User: How does a binder grip a helix whose greasy patches lie between charged side chains? That is the problem at this site on a bacterial DUF1330 domain-containing protein.

The target sequence: MFYVISRVGTYVLGIQSGRCVVVYALNVFNFIEGQENDYKEYSVKAGKIIYGKGGRVISSGWNPIRELRGDIKRRHMIVVEFPSEQVFQEFLDEAEKDDIHRLRENSTADYIWTLYEPWDMREWVKHSK

The starting minibinder, 77 residues long: QENLTIDEIMEEVRDRSPEYATVEDAMDAAVELFSANEPAVIAEYKAKGATEDEAQELYIGLLFELFGIAHEAARAQ

Backbone model:
């Protein structure tokens, strides 16, 4: 198979076009009772940066219904979509400069924060030929 | 503006956001409306059966919704 060379400009979805691959930031955490004002302030400040850079909250959940596998350890989840990993890093850098992550750390516990690439099997199949 | 319902807050953000010069200004205005109506929003959630703690968390979730509305409406310009 040699058409990889003859397919200049044709790329595996996302990886070779790099700059435009969305990413998902999974946040799973608990609130610390009594610290709601710090989280509200964090949400205002972080949300302005996120949305201003083209990110958005695409899913959120609370109050786990039941344990299907593993232990229920966190009662909240938020998925934030960013236009690219670079935009996510810009958010981190700006949030660090303004020290707003401290508000999150003061108001949440057991925090798991992970960045994922899209699991887009349809696009993979379209370009796997 | 105070004593707005949740739906009125969302409609106001949607209607007013295109008037701002920047998305950041639209989001700042949404935050002002959000903050000004906290007691009314908490009361609305509690009237629908939320506990105080649940209402506080729902109120925080409303902010995410308002940011989305403001951003989308302001960008449509």
């Amino acid at each position: 198979m040699f058409y990889v060379i003859s397919r200049v400009g044709t790329y595996v979805l996302g990886i070779q076009s790099g700059r435009c691959v969305v990413v998902y930031a999974l946040n799973v955490f608990n609130f610390i009772e009594g610290q709601e004002n710090d989280y509200k302030e964090y949400s205002v400040k972080a949300g302005k940066i996120i949305y201003g850079k083209g990110g958005r909250v695409i899913s959120s959940g609370w109050n786990p219904i039941r344990e299907l596998r593993g232990d229920i350890k966190r009662r909240h989840m938020i998925v934030v979509e960013f236009p690219s990993e670079q935009v996510f890093q810009e958010f981190l850098d700006e949030a660090e400069k303004d020290d707003i992550h401290r508000l999150r750390e003061n108001s949440t516990a057991d925090y798991i924060w992970t960045l994922y690439e899209p699991w887009d099997m349809r696009e993979w199949v379209k370009h796997s030929k | 503006q105070e004593n707005l319902t949740i739906d009125e807050i969302m409609e106001e953000v949607r209607d007013r956001s295109p008037e701002y010069a920047t998305v950041e200004d639209a989001m700042d205005a949404a935050v002002e409306l959000f903050s000004a109506n906290e007691p009314a929003v908490i009361a609305e959630y509690k009237a629908k059966g939320a506990t105080e703690d649940e209402a506080q968390e729902l109120y925080i979730g409303l902010l995410f919704e308002l940011f989305g509305i403001a951003h989308e409406a302001a960008r449509a310009q």

Advisor: It has to cover nonpolar surface while leaving charges paired or in water. All structures and binding changes here come from a model's predictions, not from measurement. Each round mutates the best binder so far, the parent sequence.

User: Binder Asp28 forms a salt bridge with target Lys48, and binder Phe67 covers target Val44, Gly47, Lys48 and Tyr51. What do Asp28Glu and Phe67Asp do together?

Advisor: Predicted binding is sharply reduced, so the parent stays. No reliable pose emerges. Replacing a broad ring with a charge against nonpolar surface is the likelier cause, though this round cannot separate the mutations.

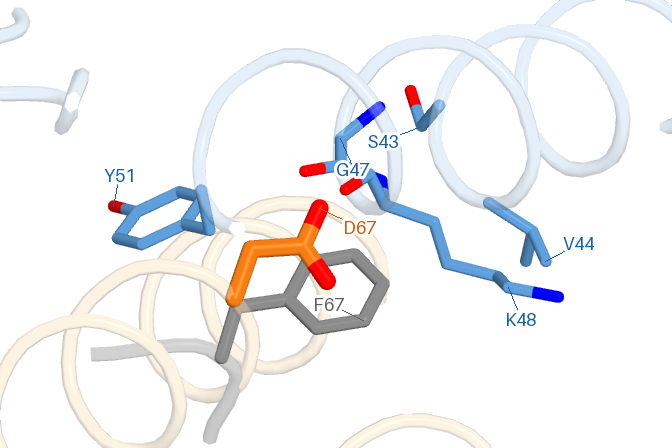
Phe67Asp overlaid on the parent's pose, with the old side chain gray, the new one orange, and target Ser43, Val44, Gly47, Lys48 and Tyr51 blue. Throughout, dashed lines are the polar contacts of just the one model drawn; the text follows the consensus of the predictions, so the two can differ.

User: What about Glu54Phe, where the glutamate rests against target Trp62?

Advisor: The modelled interaction gets weaker. Phenylalanine still meets the tryptophan, but binder Leu58 loses its contact there, so the ring may simply displace a useful neighbor.

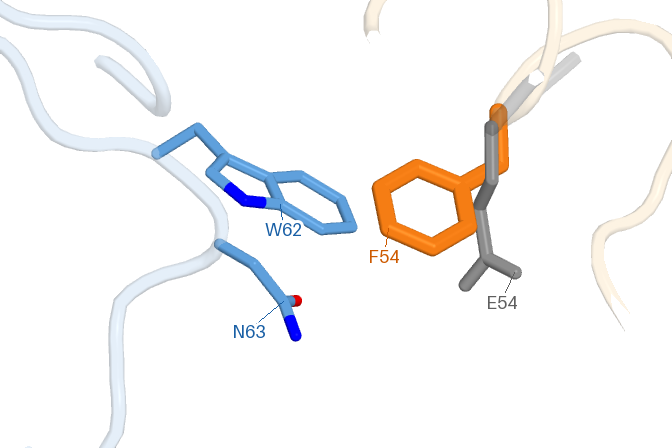
Glu54Phe beside target Trp62 and Asn63.

User: Binder Phe64 touches target Val57 and Ile78 and has a backbone hydrogen bond to target Tyr51. Suppose Phe64Lys comes with Phe67Ala, at the ring spanning target Val44 to Tyr51?

Advisor: The pair is computed to be very unfavorable, and the binder cannot be placed with confidence. Lost nonpolar coverage or a poorly accommodated lysine could be responsible.

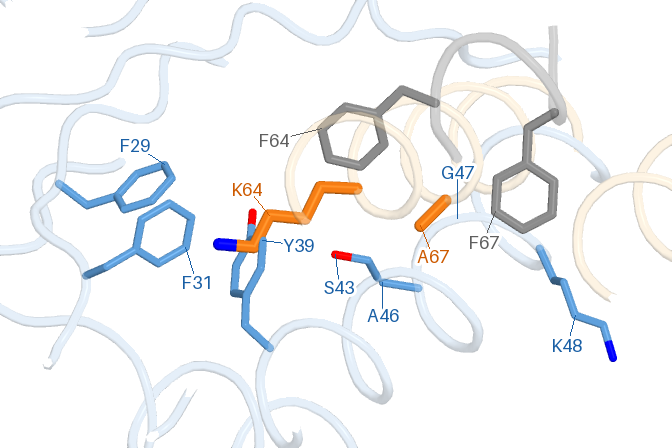
Phe64Lys and Phe67Ala on the parent's pose, near target Phe31, Tyr39, Ser43, Gly47 and Lys48.

User: Binder Glu38 pairs with target Lys40. How does Glu38Asp fare?

Advisor: It is expected to hurt. Aspartate finds no lasting partner, probably because it is one carbon too short to reach the lysine. New contacts from binder Gln56 to target Glu36 and binder Ile60 to target Phe31 do not compensate.

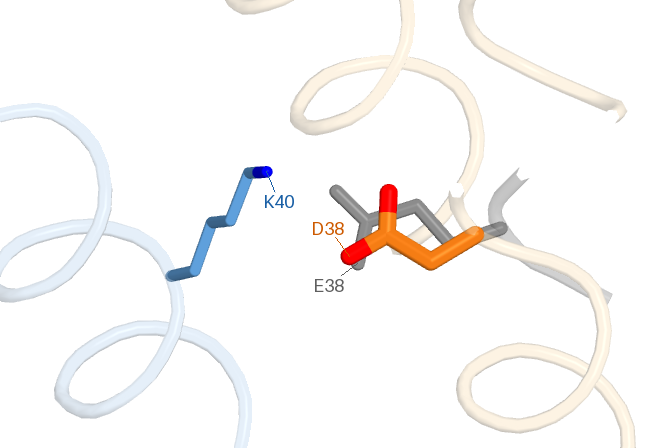
Glu38Asp with target Lys40.

User: And Leu58Met, at the leucine lying against target Trp62?

Advisor: That makes a poorer predicted binder. Methionine keeps the contact, and binder Glu24 gains a salt bridge to target Lys48, so the contacts do not explain the loss. A more flexible chain may cost more to hold still.

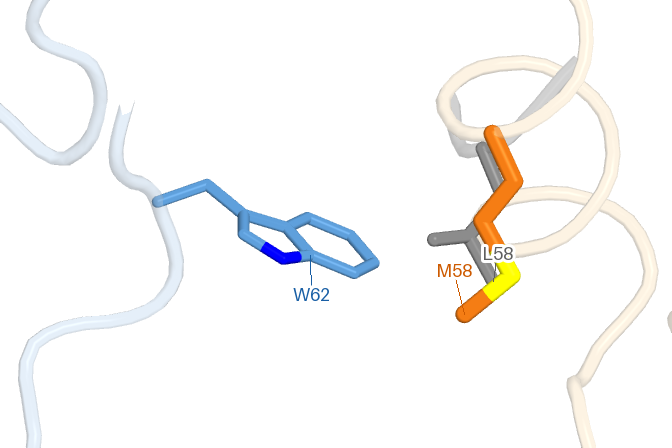
Leu58Met next to target Trp62.

User: Binder Gln56 hydrogen-bonds to target Lys40. What happens with Gln56Leu?

Advisor: Predicted binding is improved, and this becomes the parent sequence. Leucine gives up the hydrogen bond and settles against target Glu36. Covering the carbon portion of that glutamate is plausibly worth more than a polar bond that competes with water.

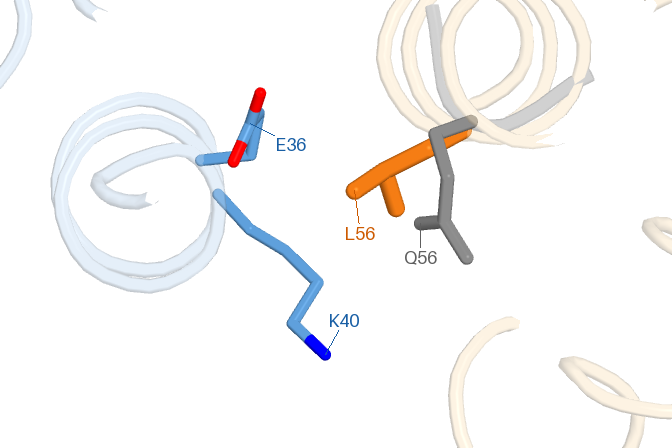
Gln56Leu with target Glu36 and Lys40.

User: Binder Glu57 touches target Phe31 and Trp62 and hydrogen-bonds to His76. Binder Phe64 now meets target Ser43, Val57 and Ile78, alongside its backbone bond. What of Glu57Gln with Phe64Asp?

Advisor: The modelled interaction gets stronger, and both mutations carry forward. Gln57 leaves target Trp62, keeps Phe31 and His76, and adds a hydrogen bond to Glu36. Asp64 retains target Val57 and the backbone bond to Tyr51. Removing a negative charge near target Glu36 may help, but neither mutation is tested alone here.

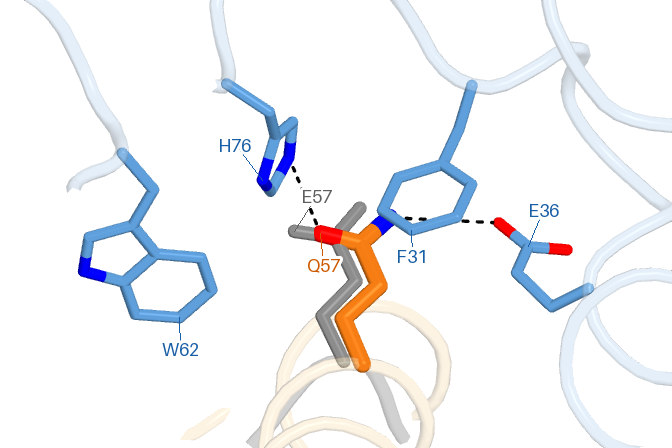
Glu57Gln among target Phe31, Glu36, Trp62 and His76.

User: Binder His71 hydrogen-bonds to the backbone of target Tyr51. What does His71Ala do?

Advisor: It is expected to help, and it joins the parent sequence. Alanine only grazes the tyrosine, but binder Arg75 takes over the backbone bond and binder Met27 regains a Tyr51 contact lost in the previous round. Binder Glu24 loses a salt bridge to target Lys48. The smaller residue seems to give its neighbors room.

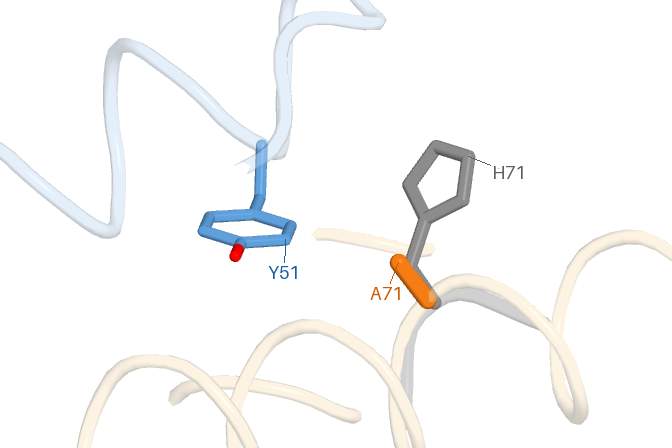
His71Ala beside target Tyr51.

User: Binder Met27 lies against target Lys48 and Tyr51, while binder Asp28 pairs with that lysine. How about Met27Asp plus Asp28Tyr?

Advisor: This is a far poorer predicted binder, with no dependable pose. It removes a nonpolar side chain and a salt-bridge partner at once, and either change could contribute.

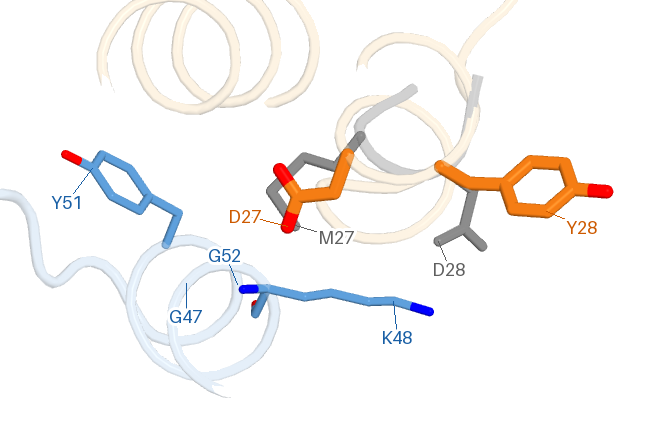
Met27Asp and Asp28Tyr superimposed on the parent's pose, by target Gly47, Lys48, Tyr51 and Gly52.

User: What if Asp64Phe restores the ring where aspartate contacts target Val57 and Tyr51?

Advisor: Predicted binding is essentially unchanged, so Asp64 stays. Phenylalanine keeps both contacts and adds target Ser43. A ring appears unnecessary here, perhaps because the backbone bond is available to either residue.

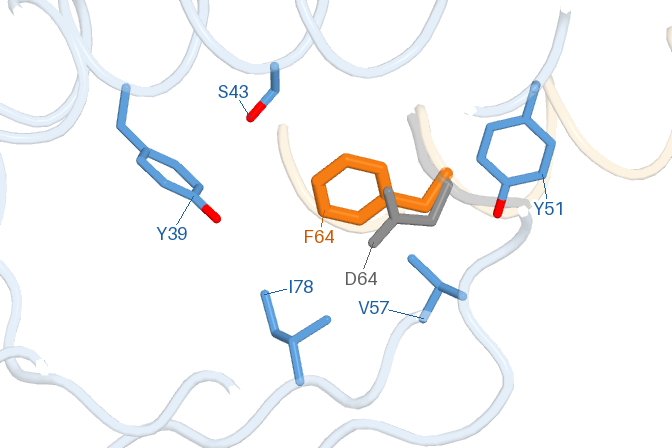
Asp64Phe amid target Tyr39, Ser43, Tyr51, Val57 and Ile78.

User: Binder Glu24 leans on target Lys48. What follows from Glu24Asn?

Advisor: The modelled interaction holds about steady, and the parent is kept. Asparagine touches the same lysine, suggesting that this contact needs no charge.

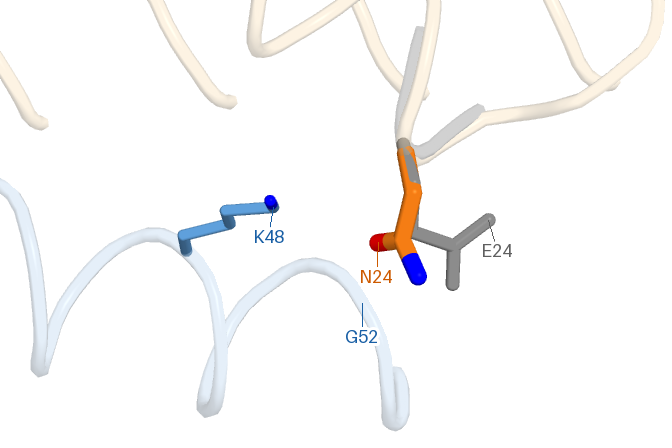
Glu24Asn near target Lys48 and Gly52.

User: And Ile60Tyr, where the isoleucine sits among target Glu36, Tyr39 and Lys40?

Advisor: It is computed to be unfavorable. Tyrosine keeps target Tyr39 and Lys40 and trades Glu36 for Phe31 and Ser43, while binder Gln57 shifts from target Phe31 to Trp62. The larger ring may disturb a fit that suits isoleucine.

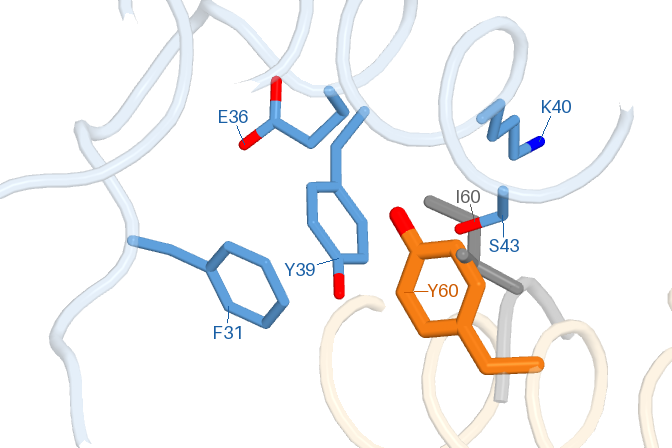
Ile60Tyr with target Phe31, Glu36, Tyr39, Lys40 and Ser43.

User: What does Asp28Glu do alone, given the aspartate's salt bridge to target Lys48?

Advisor: It is computed to be roughly neutral and is not adopted. Glutamate makes the same bridge, presumably helped by the lysine's flexibility. That points to Phe67Asp as the trouble in the first round, although the parent differs.

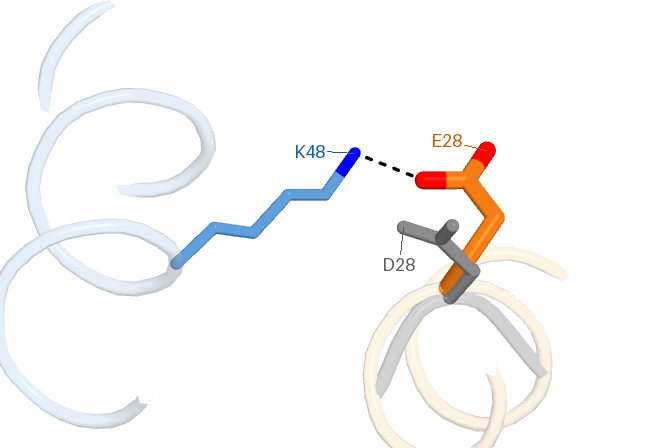
Asp28Glu facing target Lys48.

User: Binder Tyr59 rests on target Lys40. How does Tyr59Glu turn out?

Advisor: Predicted binding is reduced. Glutamate forms a salt bridge with the lysine, but binder Asp64 loses its backbone bond to target Tyr51. With binder Glu38 already supplying a countercharge, a ring along the lysine's carbon chain may be more useful than another acid.

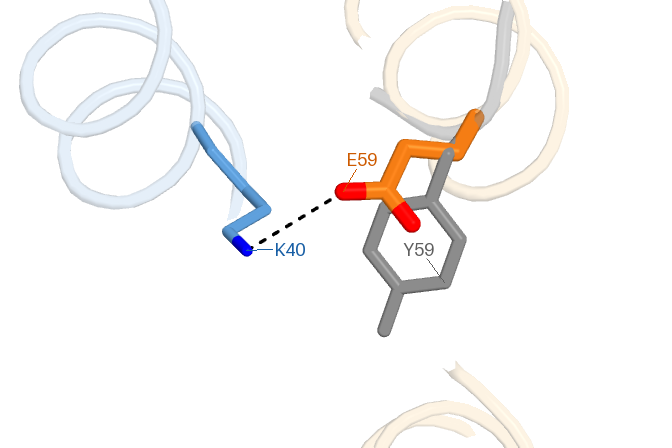
Tyr59Glu alongside target Lys40.

User: What about Glu54Arg, back at the glutamate touching target Trp62?

Advisor: The modelled interaction weakens. Arginine still reaches the tryptophan, but binder Gln57 loses its hydrogen bond to target His76. As with phenylalanine, extra bulk here seems to unsettle nearby contacts.

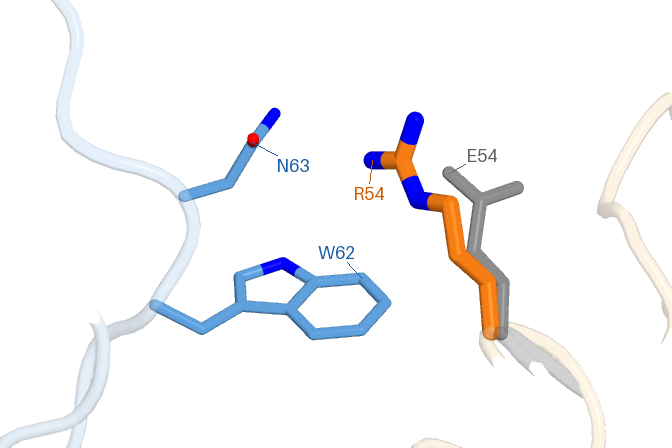
Glu54Arg by target Trp62 and Asn63.

User: Asp28Asn neutralizes the salt-bridge partner of target Lys48. What is the effect?

Advisor: Predicted binding stays about level, and the parent stands. Asparagine hydrogen-bonds to the lysine, so a polar partner appears sufficient.

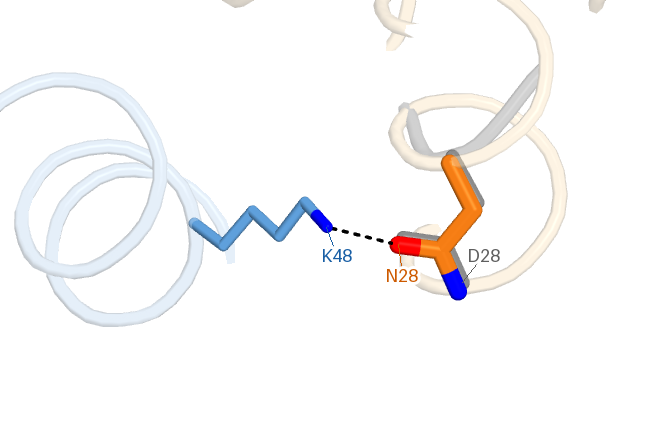
Asp28Asn with target Lys48.

User: Binder Met27 contacts target Lys48 and Tyr51, and binder Asp64 contacts target Val57 and Tyr51. What do Met27Gln and Asp64Asn give?

Advisor: Together they are expected to hurt badly. Asn64 preserves the aspartate's contacts, whereas Gln27 keeps the lysine but loses the tyrosine. Losing methionine's nonpolar fit is the likelier cause, consistent with the Met27Asp round, though neither round isolates it.

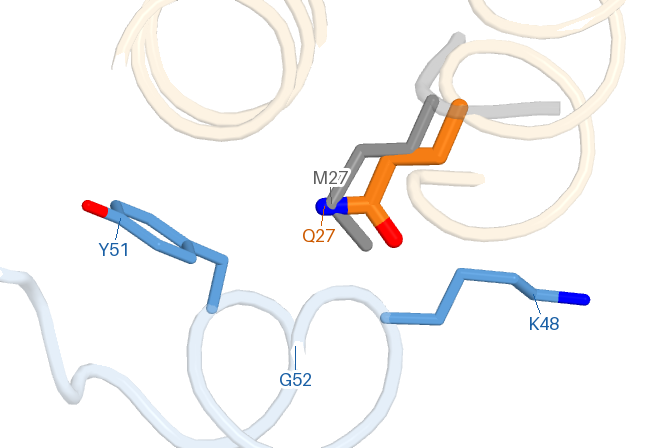
Met27Gln near target Lys48, Tyr51 and Gly52.

User: Binder Asp53 sits near the like charges of target Glu33 and Glu36, while binder Gln57 meets target Phe31 and His76. How do Asp53Thr and Gln57Glu compare with the parent?

Advisor: There is little predicted difference, so neither is kept. Thr53 just brushes target Glu36. Glu57 holds the glutamine's contacts and adds target Trp62, but brings its own charge near Glu36. One repulsion may be replacing another.

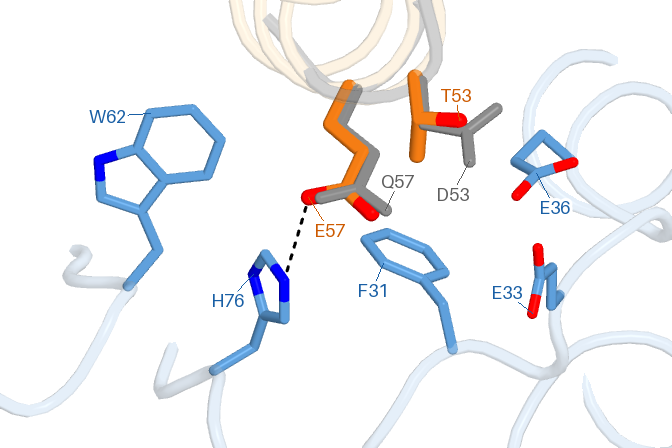
Asp53Thr and Gln57Glu among target Phe31, Glu33, Glu36, Trp62 and His76.

User: And Leu58Met with Asp64Glu, where leucine touches target Trp62 and aspartate touches target Val57 and Tyr51?

Advisor: The result is a poorer predicted binder. Met58 stays on the tryptophan, while Glu64 leaves both partners to hydrogen-bond with target Ser43. Binder Leu63 also loses target Ser43 and Val44. Leu58Met alone is unfavorable in an earlier parent, so the glutamate's share is uncertain.

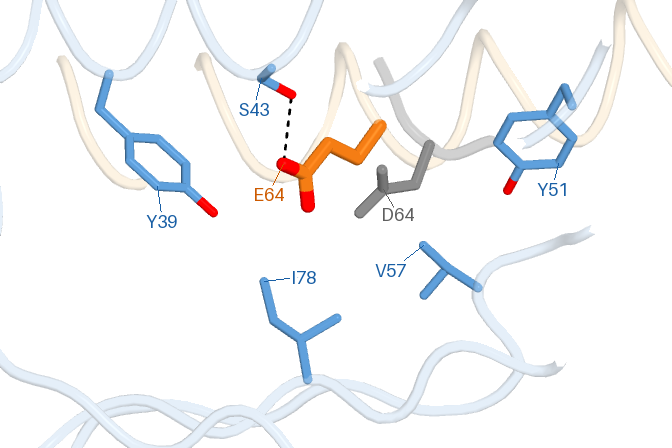
Asp64Glu with target Tyr39, Ser43, Tyr51, Val57 and Ile78.

User: Which design ranks highest overall?

Advisor: The one carrying Gln56Leu, Glu57Gln, Phe64Asp and His71Ala. It is a far better predicted binder than the start, with a confidently modelled interface.

Its sequence: QENLTIDEIMEEVRDRSPEYATVEDAMDAAVELFSANEPAVIAEYKAKGATEDEALQLYIGLLDELFGIAAEAARAQ

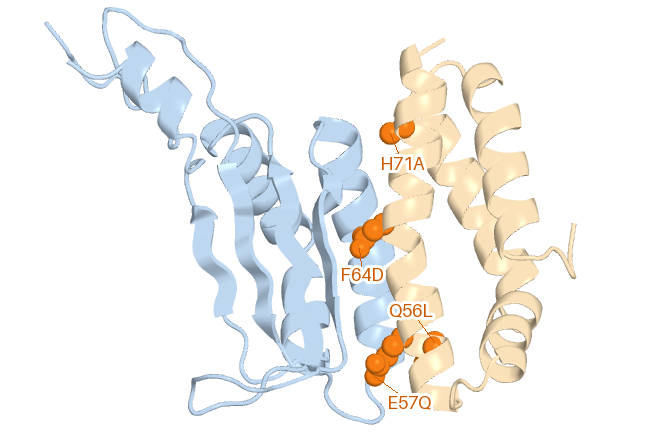
The whole final complex, with the target pale blue, the binder pale orange, and side chains that differ from the start as orange spheres.

User: So what does this target want from a binder?

Advisor: The predictions favor nonpolar coverage along the target helix, including the carbon portions of its charged residues. Binder Phe67 and Met27 cover the region around target Lys48 and Tyr51, and every round replacing either is computed to be very unfavorable, though always with a second mutation. Around target Glu36 and Lys40, the preferred binder residues are a nonpolar Leu56, an aromatic Tyr59, a compact Ile60 and a Glu38 long enough to form its salt bridge. Leu58 suits target Trp62, and a small residue is favored at binder position 71.

There is more latitude at binder positions 24 and 28, which accept an acid or an amide, and at 64, where aspartate and phenylalanine perform alike. Glutamine at binder position 57 reaches target His76 without adding charge near Glu36.

The predictions argue against polar replacements at binder positions 27 and 67, extra bulk at 54 or 60, methionine at 58, a shorter acid at 38, and trading the ring at 59 for another salt bridge.